Fitting a minibinder to a strand edge and its neighboring helix

The edge of a beta sheet offers a binder a row of backbone hydrogen bonds, but water can make those bonds too. A binder that pairs with such an edge usually needs its side chains to bury some surface as well. On the Tol-pal system-associated acyl-CoA thioesterase from Candidatus Pelagibacteraceae, the edge lies beside a helix that mixes aromatic, aliphatic and charged residues. The chemical problem is to cover the greasy parts without stranding the charges.

The target sequence: MDKAFTYKTKIYYEDTDAGGIVYYANYLKYFERARTEMIYSLGYDHKKLNQSDVYIVVRSCHTDYEKPVKFEEEVSVVTKLSKISPVRINLIQSVNVNSEVRVIANVELAVIDQSGKPKKMPEDLYKSFKSCI

The starting design, an 87-residue minibinder: SDDDYKLRLSARIDADDNATVELEGIRTLPMRLLTLKLFAEFFEEDGRHKKQALGIARYLRRANAASGVNDPELAAAVDRLERKFSN

All the structures and binding effects here come from computation, and none has been measured.

In the starting model, the binder's first strand runs along the target's, with binder residues 7, 9, 11 and 13 making backbone hydrogen bonds to target Y65, T63, C61 and R59. The binder's first helix gathers F39, F42 and F43 around target L28. Each mutant makes one change to the best design so far, the incumbent, and is compared with it.

The Y5L mutant's predicted binding underperforms the incumbent's. The binder's Y5, in the loop before the first strand, nestles among target I21, Y24 and Y65 through P68, and makes a backbone hydrogen bond to Y24. The leucine version cannot be placed reliably. A smaller, branched side chain probably cannot cover this patch as a broad ring does, and tyrosine stays.

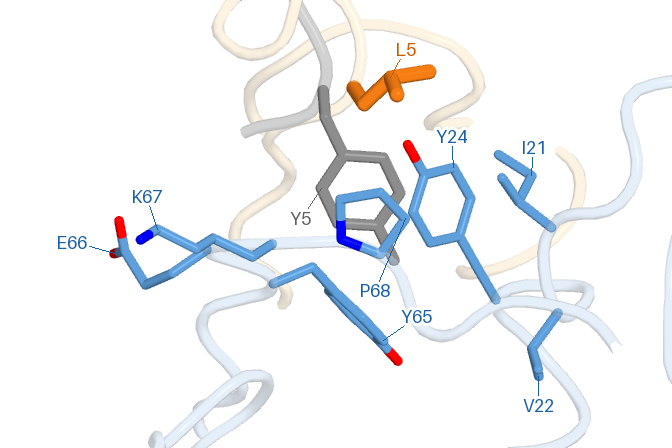
Y5L, with the old side chain in gray, the new one in orange, and target residues including I21, Y24, Y65 and P68 in blue. The close-ups each come from a single predicted structure, whose polar contacts are dashed; the description keeps to bonds found in a majority of the models.

With L7A, the modelled complex seems far more loosely bound. The binder's L7, on the first strand, rests against target Y24 and Y65, and with alanine there the model finds no convincing arrangement. Alanine can make the same backbone hydrogen bond, so the likely loss is nonpolar contact with those rings. The change is dropped.

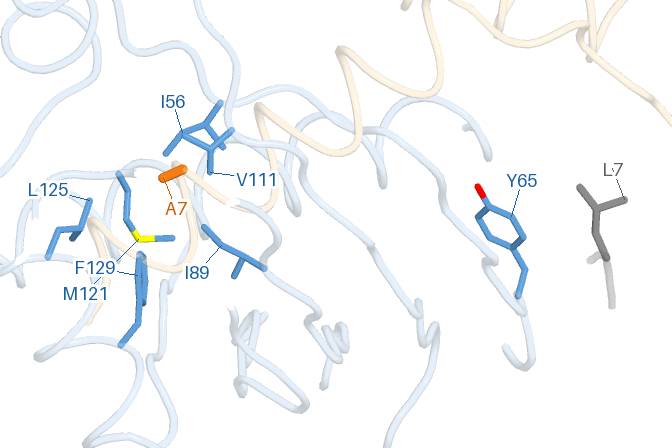
L7A laid onto the earlier design's pose, with target residues including I56, Y65 and I89.

Once D2S is made, the binder is expected to grip the target about as tightly as the incumbent does. The aspartate, in the binder's opening loop, lies against target K67, while serine only grazes target E66. This contact near the chain's end seems to count for little, and the incumbent stands.

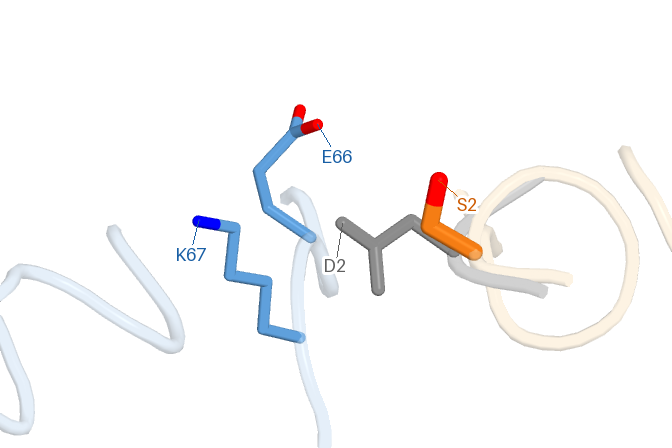
D2S beside target E66 and K67.

The K6Y mutant's affinity is estimated to be far lower than the incumbent's. The binder's K6, just before the strand, lies along target E66 and forms a salt bridge with it. Tyrosine yields no dependable structure. Losing the charge may hurt, as may putting a rigid ring where a flexible chain fits, and lysine stays.

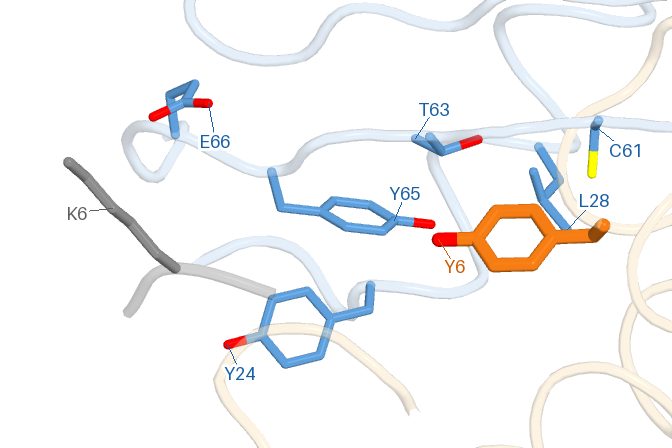
K6Y laid onto the earlier design's pose, with target residues including Y24, Y65 and E66.

Taken on its own, K6F appears to strongly disfavor binding in the model. It too removes the charge that pairs with target E66 and leaves the binder's placement uncertain, and it too is discarded. Phenylalanine has no hydroxyl, so that group is unlikely to explain the tyrosine result.

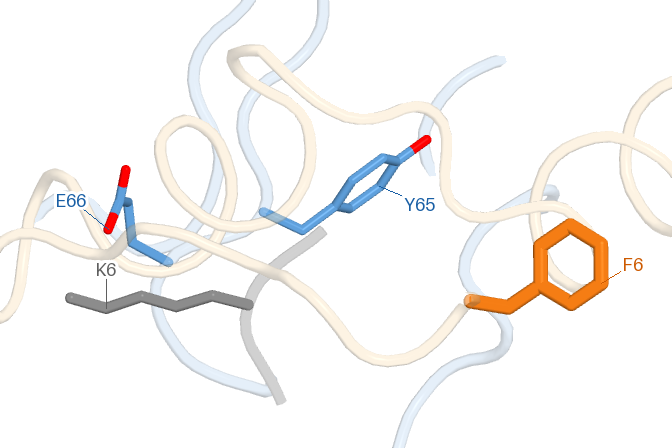
K6F laid onto the earlier design's pose, with target Y65 and E66.

The R48L mutant brings no predicted gain and no loss. The binder's R48, in the loop after the first helix, forms a salt bridge with target E32, whereas leucine finds no lasting partner. Other contacts shift: binder I26 reaches target Y24 as binder F39 leaves it, and binder F42 meets E32. Either the salt bridge is worth little or the shifts make up for it. Arginine stays.

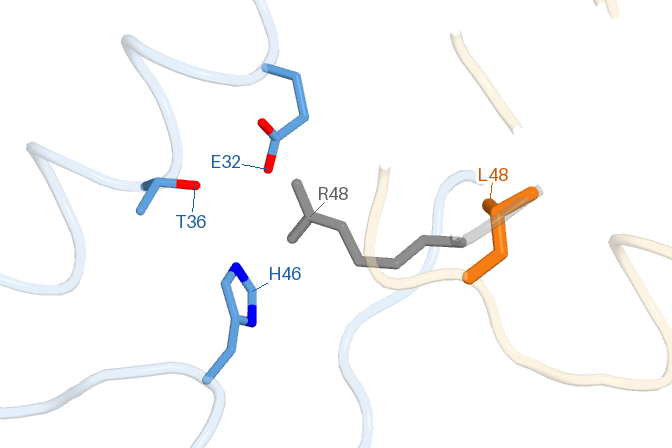
R48L near target E32, T36 and H46.

The F39W mutant is predicted to underperform the incumbent in binding. From the binder's first helix, F39 fits against target Y24, A25 and L28. Tryptophan gives no trustworthy placement, which suggests that its larger ring system is too much for the space. Phenylalanine is retained.

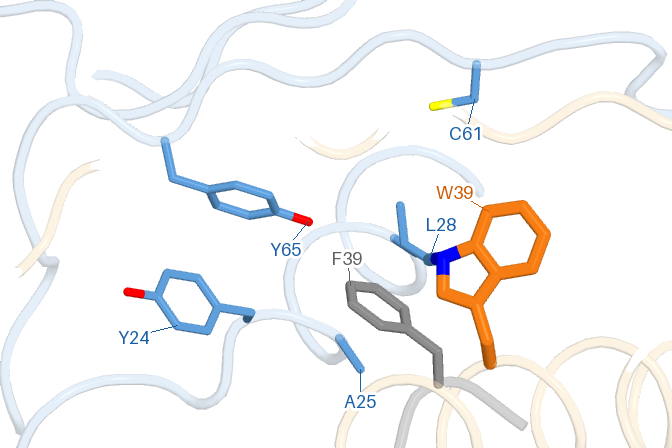
F39W among target Y24, A25, L28, C61 and Y65.

With R8K, the computed complex seems just as tightly bound. Arginine at this binder strand position forms a salt bridge with target D64. Lysine touches D64 without that bridge, and binder D2 slips away from target K67. Neither loss appears to matter much, and the change is not adopted.

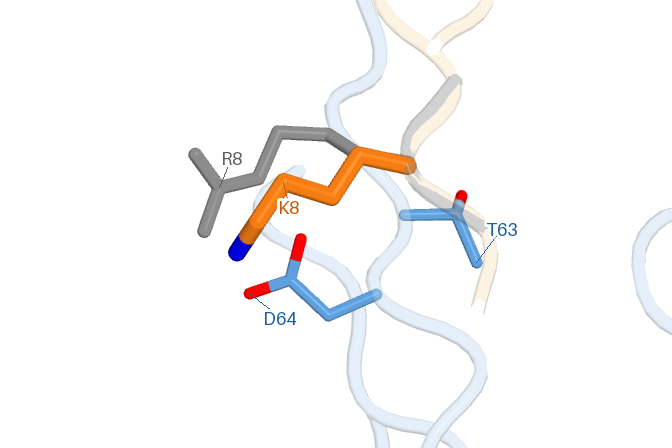
R8K beside target T63 and D64.

Once R48Y is made, the binder is predicted to grip the target more tightly than the incumbent does. In place of the salt bridge to target E32, the tyrosine leans on target H46 and hydrogen bonds both to it and to the backbone of target I56. Binder L9, I26 and L34 also pick up contacts with target tyrosines, although the opening loop loses some of its own, including the bridge from binder K6 to target E66. Since leucine gains nothing here, a ring with a polar tip probably suits the spot better than grease alone. This mutant becomes the incumbent.

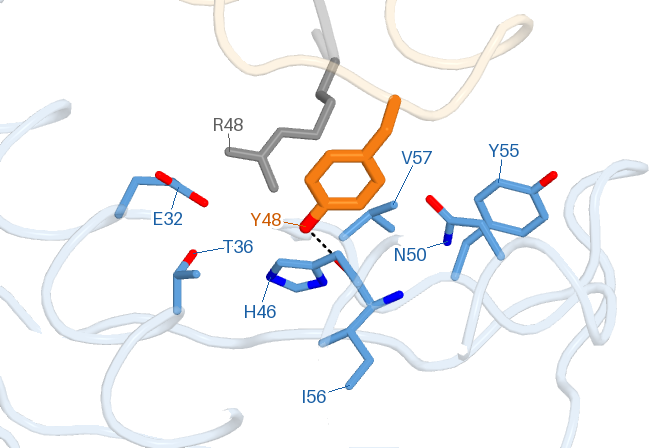
R48Y with target residues including E32, H46 and I56.

The R8Y mutant's estimated affinity is lower than the incumbent's. Tyrosine gives up the salt bridge with target D64, lies across target H62 and D64, and hydrogen bonds to H62. The binder's opening loop recovers its contacts, but its L9 and I26 lose target Y65 and Y24, respectively. Accommodating the ring may cost better packing elsewhere, and the change is dropped.

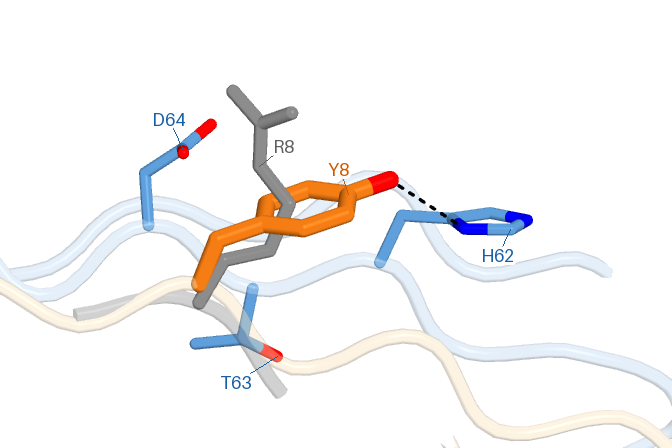
R8Y beside target H62, T63 and D64.

By itself, L38I appears neutral for predicted binding. Either isomer on the binder's first helix touches target Y23 and A25, so the position of the branch seems unimportant. Binder K6 regains its bridge to target E66 and binder M31 reaches Y23, to no clear benefit. Leucine stays.

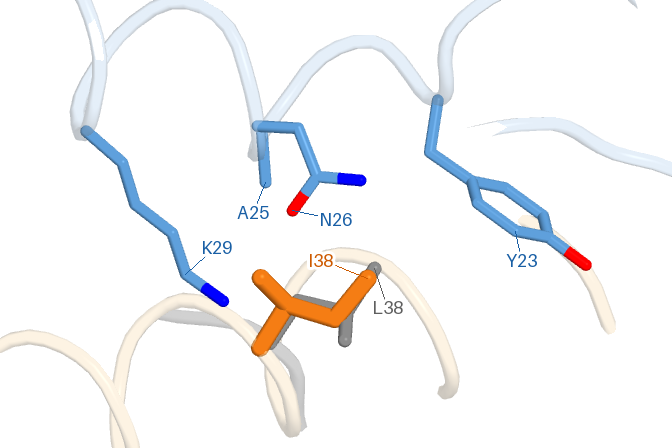
L38I near target Y23, A25, N26 and K29.

L7A, now made alongside binder Y48, is one to drop, with far worse predicted binding. Without the leucine against target Y24 and Y65, the model again cannot settle where the binder sits. This design apparently still relies on that packing.

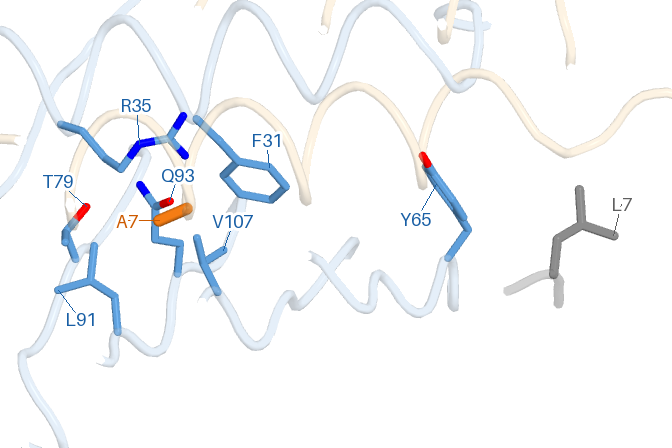
L7A laid onto the earlier design's pose, with target residues including F31, R35 and Y65.

The D46Y mutant's predicted binding outperforms the incumbent's. The aspartate on the binder's first helix holds a negative charge close to another, target E32. Tyrosine instead lies against target K29 and E32 and hydrogen bonds to target R33. The gain plausibly comes both from relieving repulsion and from covering the carbon stems of those charged side chains. The change is carried forward with R48Y.

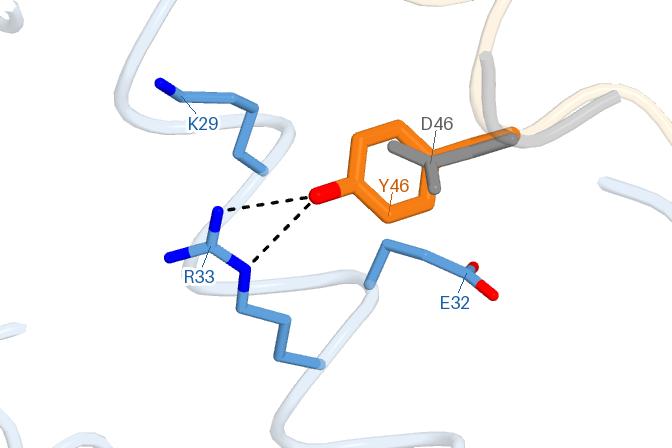
D46Y with target K29, E32 and R33.

With L7A added to this incumbent, the modelled complex seems much more loosely bound. Trimming the side chain that meets target Y24 and Y65 once more leaves no reliable structure. The binder's tyrosines at 46 and 48 seem unable to compensate, and leucine stays.

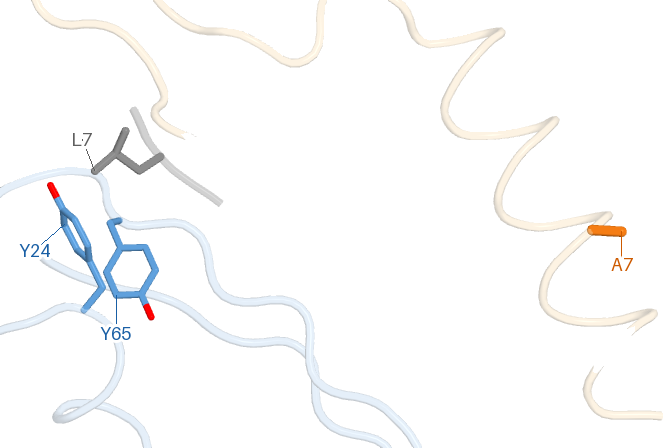
L7A laid onto the earlier design's pose, with target Y24 and Y65.

Once A11Y is made, the binder is expected to grip far more tightly than the incumbent does. Alanine at this strand position offers only a backbone hydrogen bond to target C61. Tyrosine keeps that bond and presses its ring against target L28, V58 and C61, probably filling nonpolar space between the target's helix and strand. Elsewhere, binder Y5 loses target P68. Binder Y48, whose partners vary between models, trades a hydrogen bond with target E32 for those with target H46 and I56. This is the new incumbent.

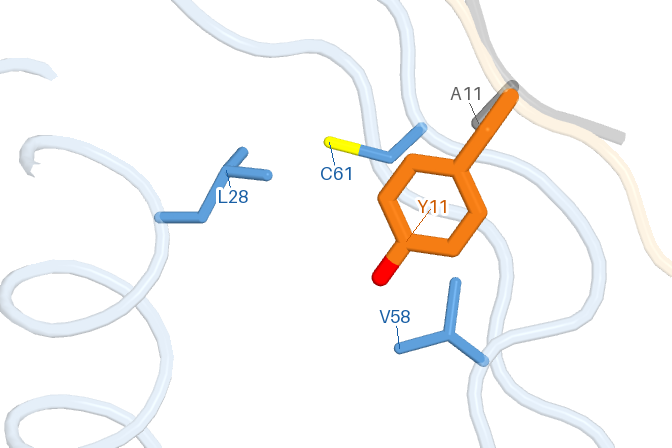
A11Y among target L28, V58 and C61.

The R8S mutant's affinity is estimated to be close to the incumbent's. Serine abandons the salt bridge with target D64 and merely brushes the target strand from H62 to Y65. As with lysine, the bridge looks dispensable, which points to the ring as the trouble in R8Y. With nothing gained, arginine stays.

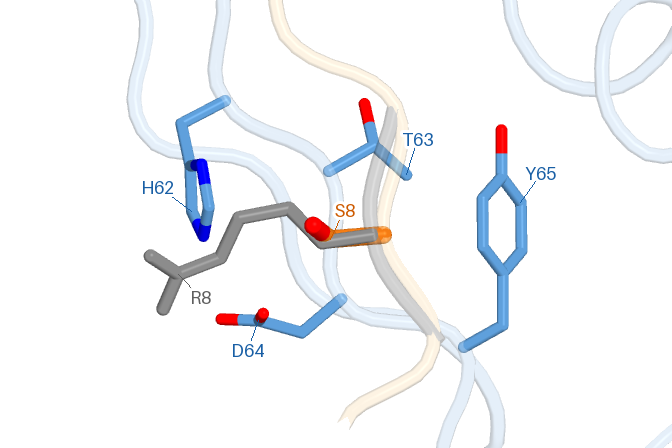
R8S along target H62, T63, D64 and Y65.

Taken alone, L7W appears to disfavor binding in the prediction. Tryptophan keeps leucine's contacts with target Y24 and Y65, preserves the strand pairing and even adds a hydrogen bond to Y24. The contacts do not explain the decline, though crowding is possible. The change is dropped.

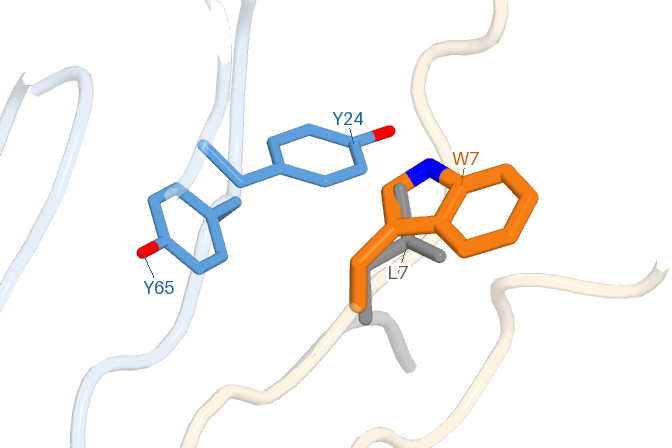
L7W beside target Y24 and Y65.

L7A, made with binder Y11 in place, is a keeper, predicted to bind the target better. Alanine still touches target Y24 and holds the backbone bond to target Y65, but no longer packs against Y65. Binder Y5 gains packing with both rings and a backbone hydrogen bond to Y24, while binder Y48 loses its bonds to target H46 and I56. Only A11Y separates this mutant from the previous L7A mutant. A reasonable inference is that Y11 now anchors the strand, so the leucine can be spared and its removal lets Y5 settle closer. This mutant takes over as incumbent.

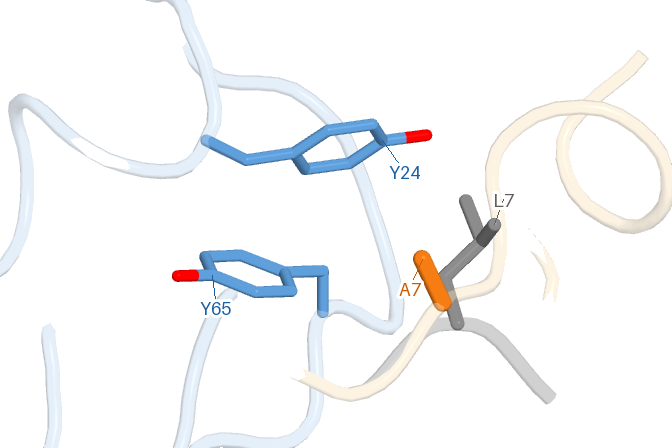
L7A beside target Y24 and Y65.

The T35Q mutant's predicted binding parallels the incumbent's. Threonine on the binder's first helix hardly reaches target Y24 and A25, while the longer glutamine hydrogen bonds to their backbones and rests on Y24. Binder D14 and M31 also gain contacts, but binder L9 loses target L28. That loss, or the cost of taking an amide out of water, may cancel the gains. Threonine stays.

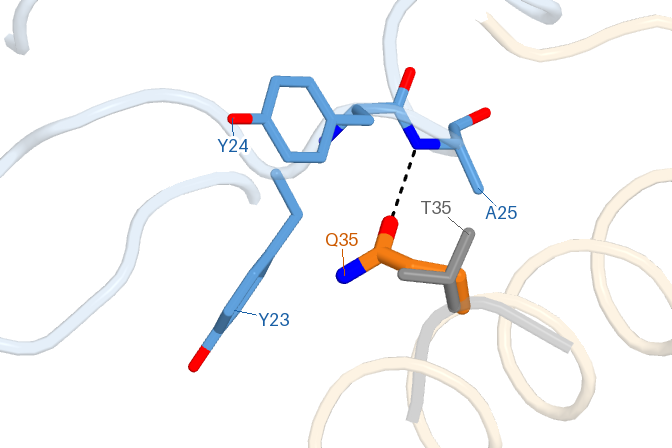
T35Q near target Y23, Y24 and A25.

The best design overall carries L7A, A11Y, D46Y and R48Y. It is predicted to bind far better than the start, with a confidently modelled interface.

Its sequence: SDDDYKARLSYRIDADDNATVELEGIRTLPMRLLTLKLFAEFFEEYGYHKKQALGIARYLRRANAASGVNDPELAAAVDRLERKFSN

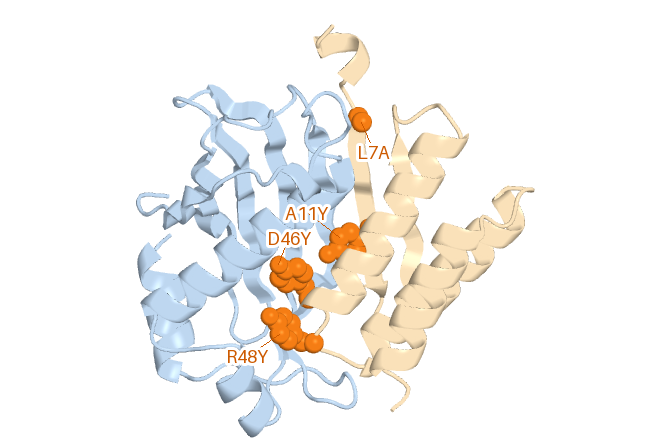
The whole final complex, with the target in pale blue, the binder in pale orange and the side chains changed by L7A, A11Y, D46Y and R48Y as orange spheres.

For this target, the predictions favor a binder strand paired with the edge from target R59 to Y65 and anchored by tyrosine at binder position 11, which reaches target L28, V58 and C61. Binder L9, F39 and F42 complete the nonpolar cover over L28. At the polar rim, they favor tyrosines at binder positions 46 and 48, where a side chain can both pack and hydrogen bond. Binder H49, K51 and Q52 extend the modelled interface toward target V57 and the stretch from I112 to S115, though no mutant tests them.

Near target Y24 and Y65, the predictions favor keeping the binder's tyrosine at 5 and lysine at 6. Binder position 7 depends on context, doing better with leucine when Y11 is absent and with alanine when it is present. Binder positions 2, 8, 35 and 38 tolerate modest changes without rewarding them. On the binder, the models count against an acid facing target E32, aromatic rings at 6, tyrosine at 8, tryptophan at 7 or 39, and trimming position 7 before the strand has another anchor.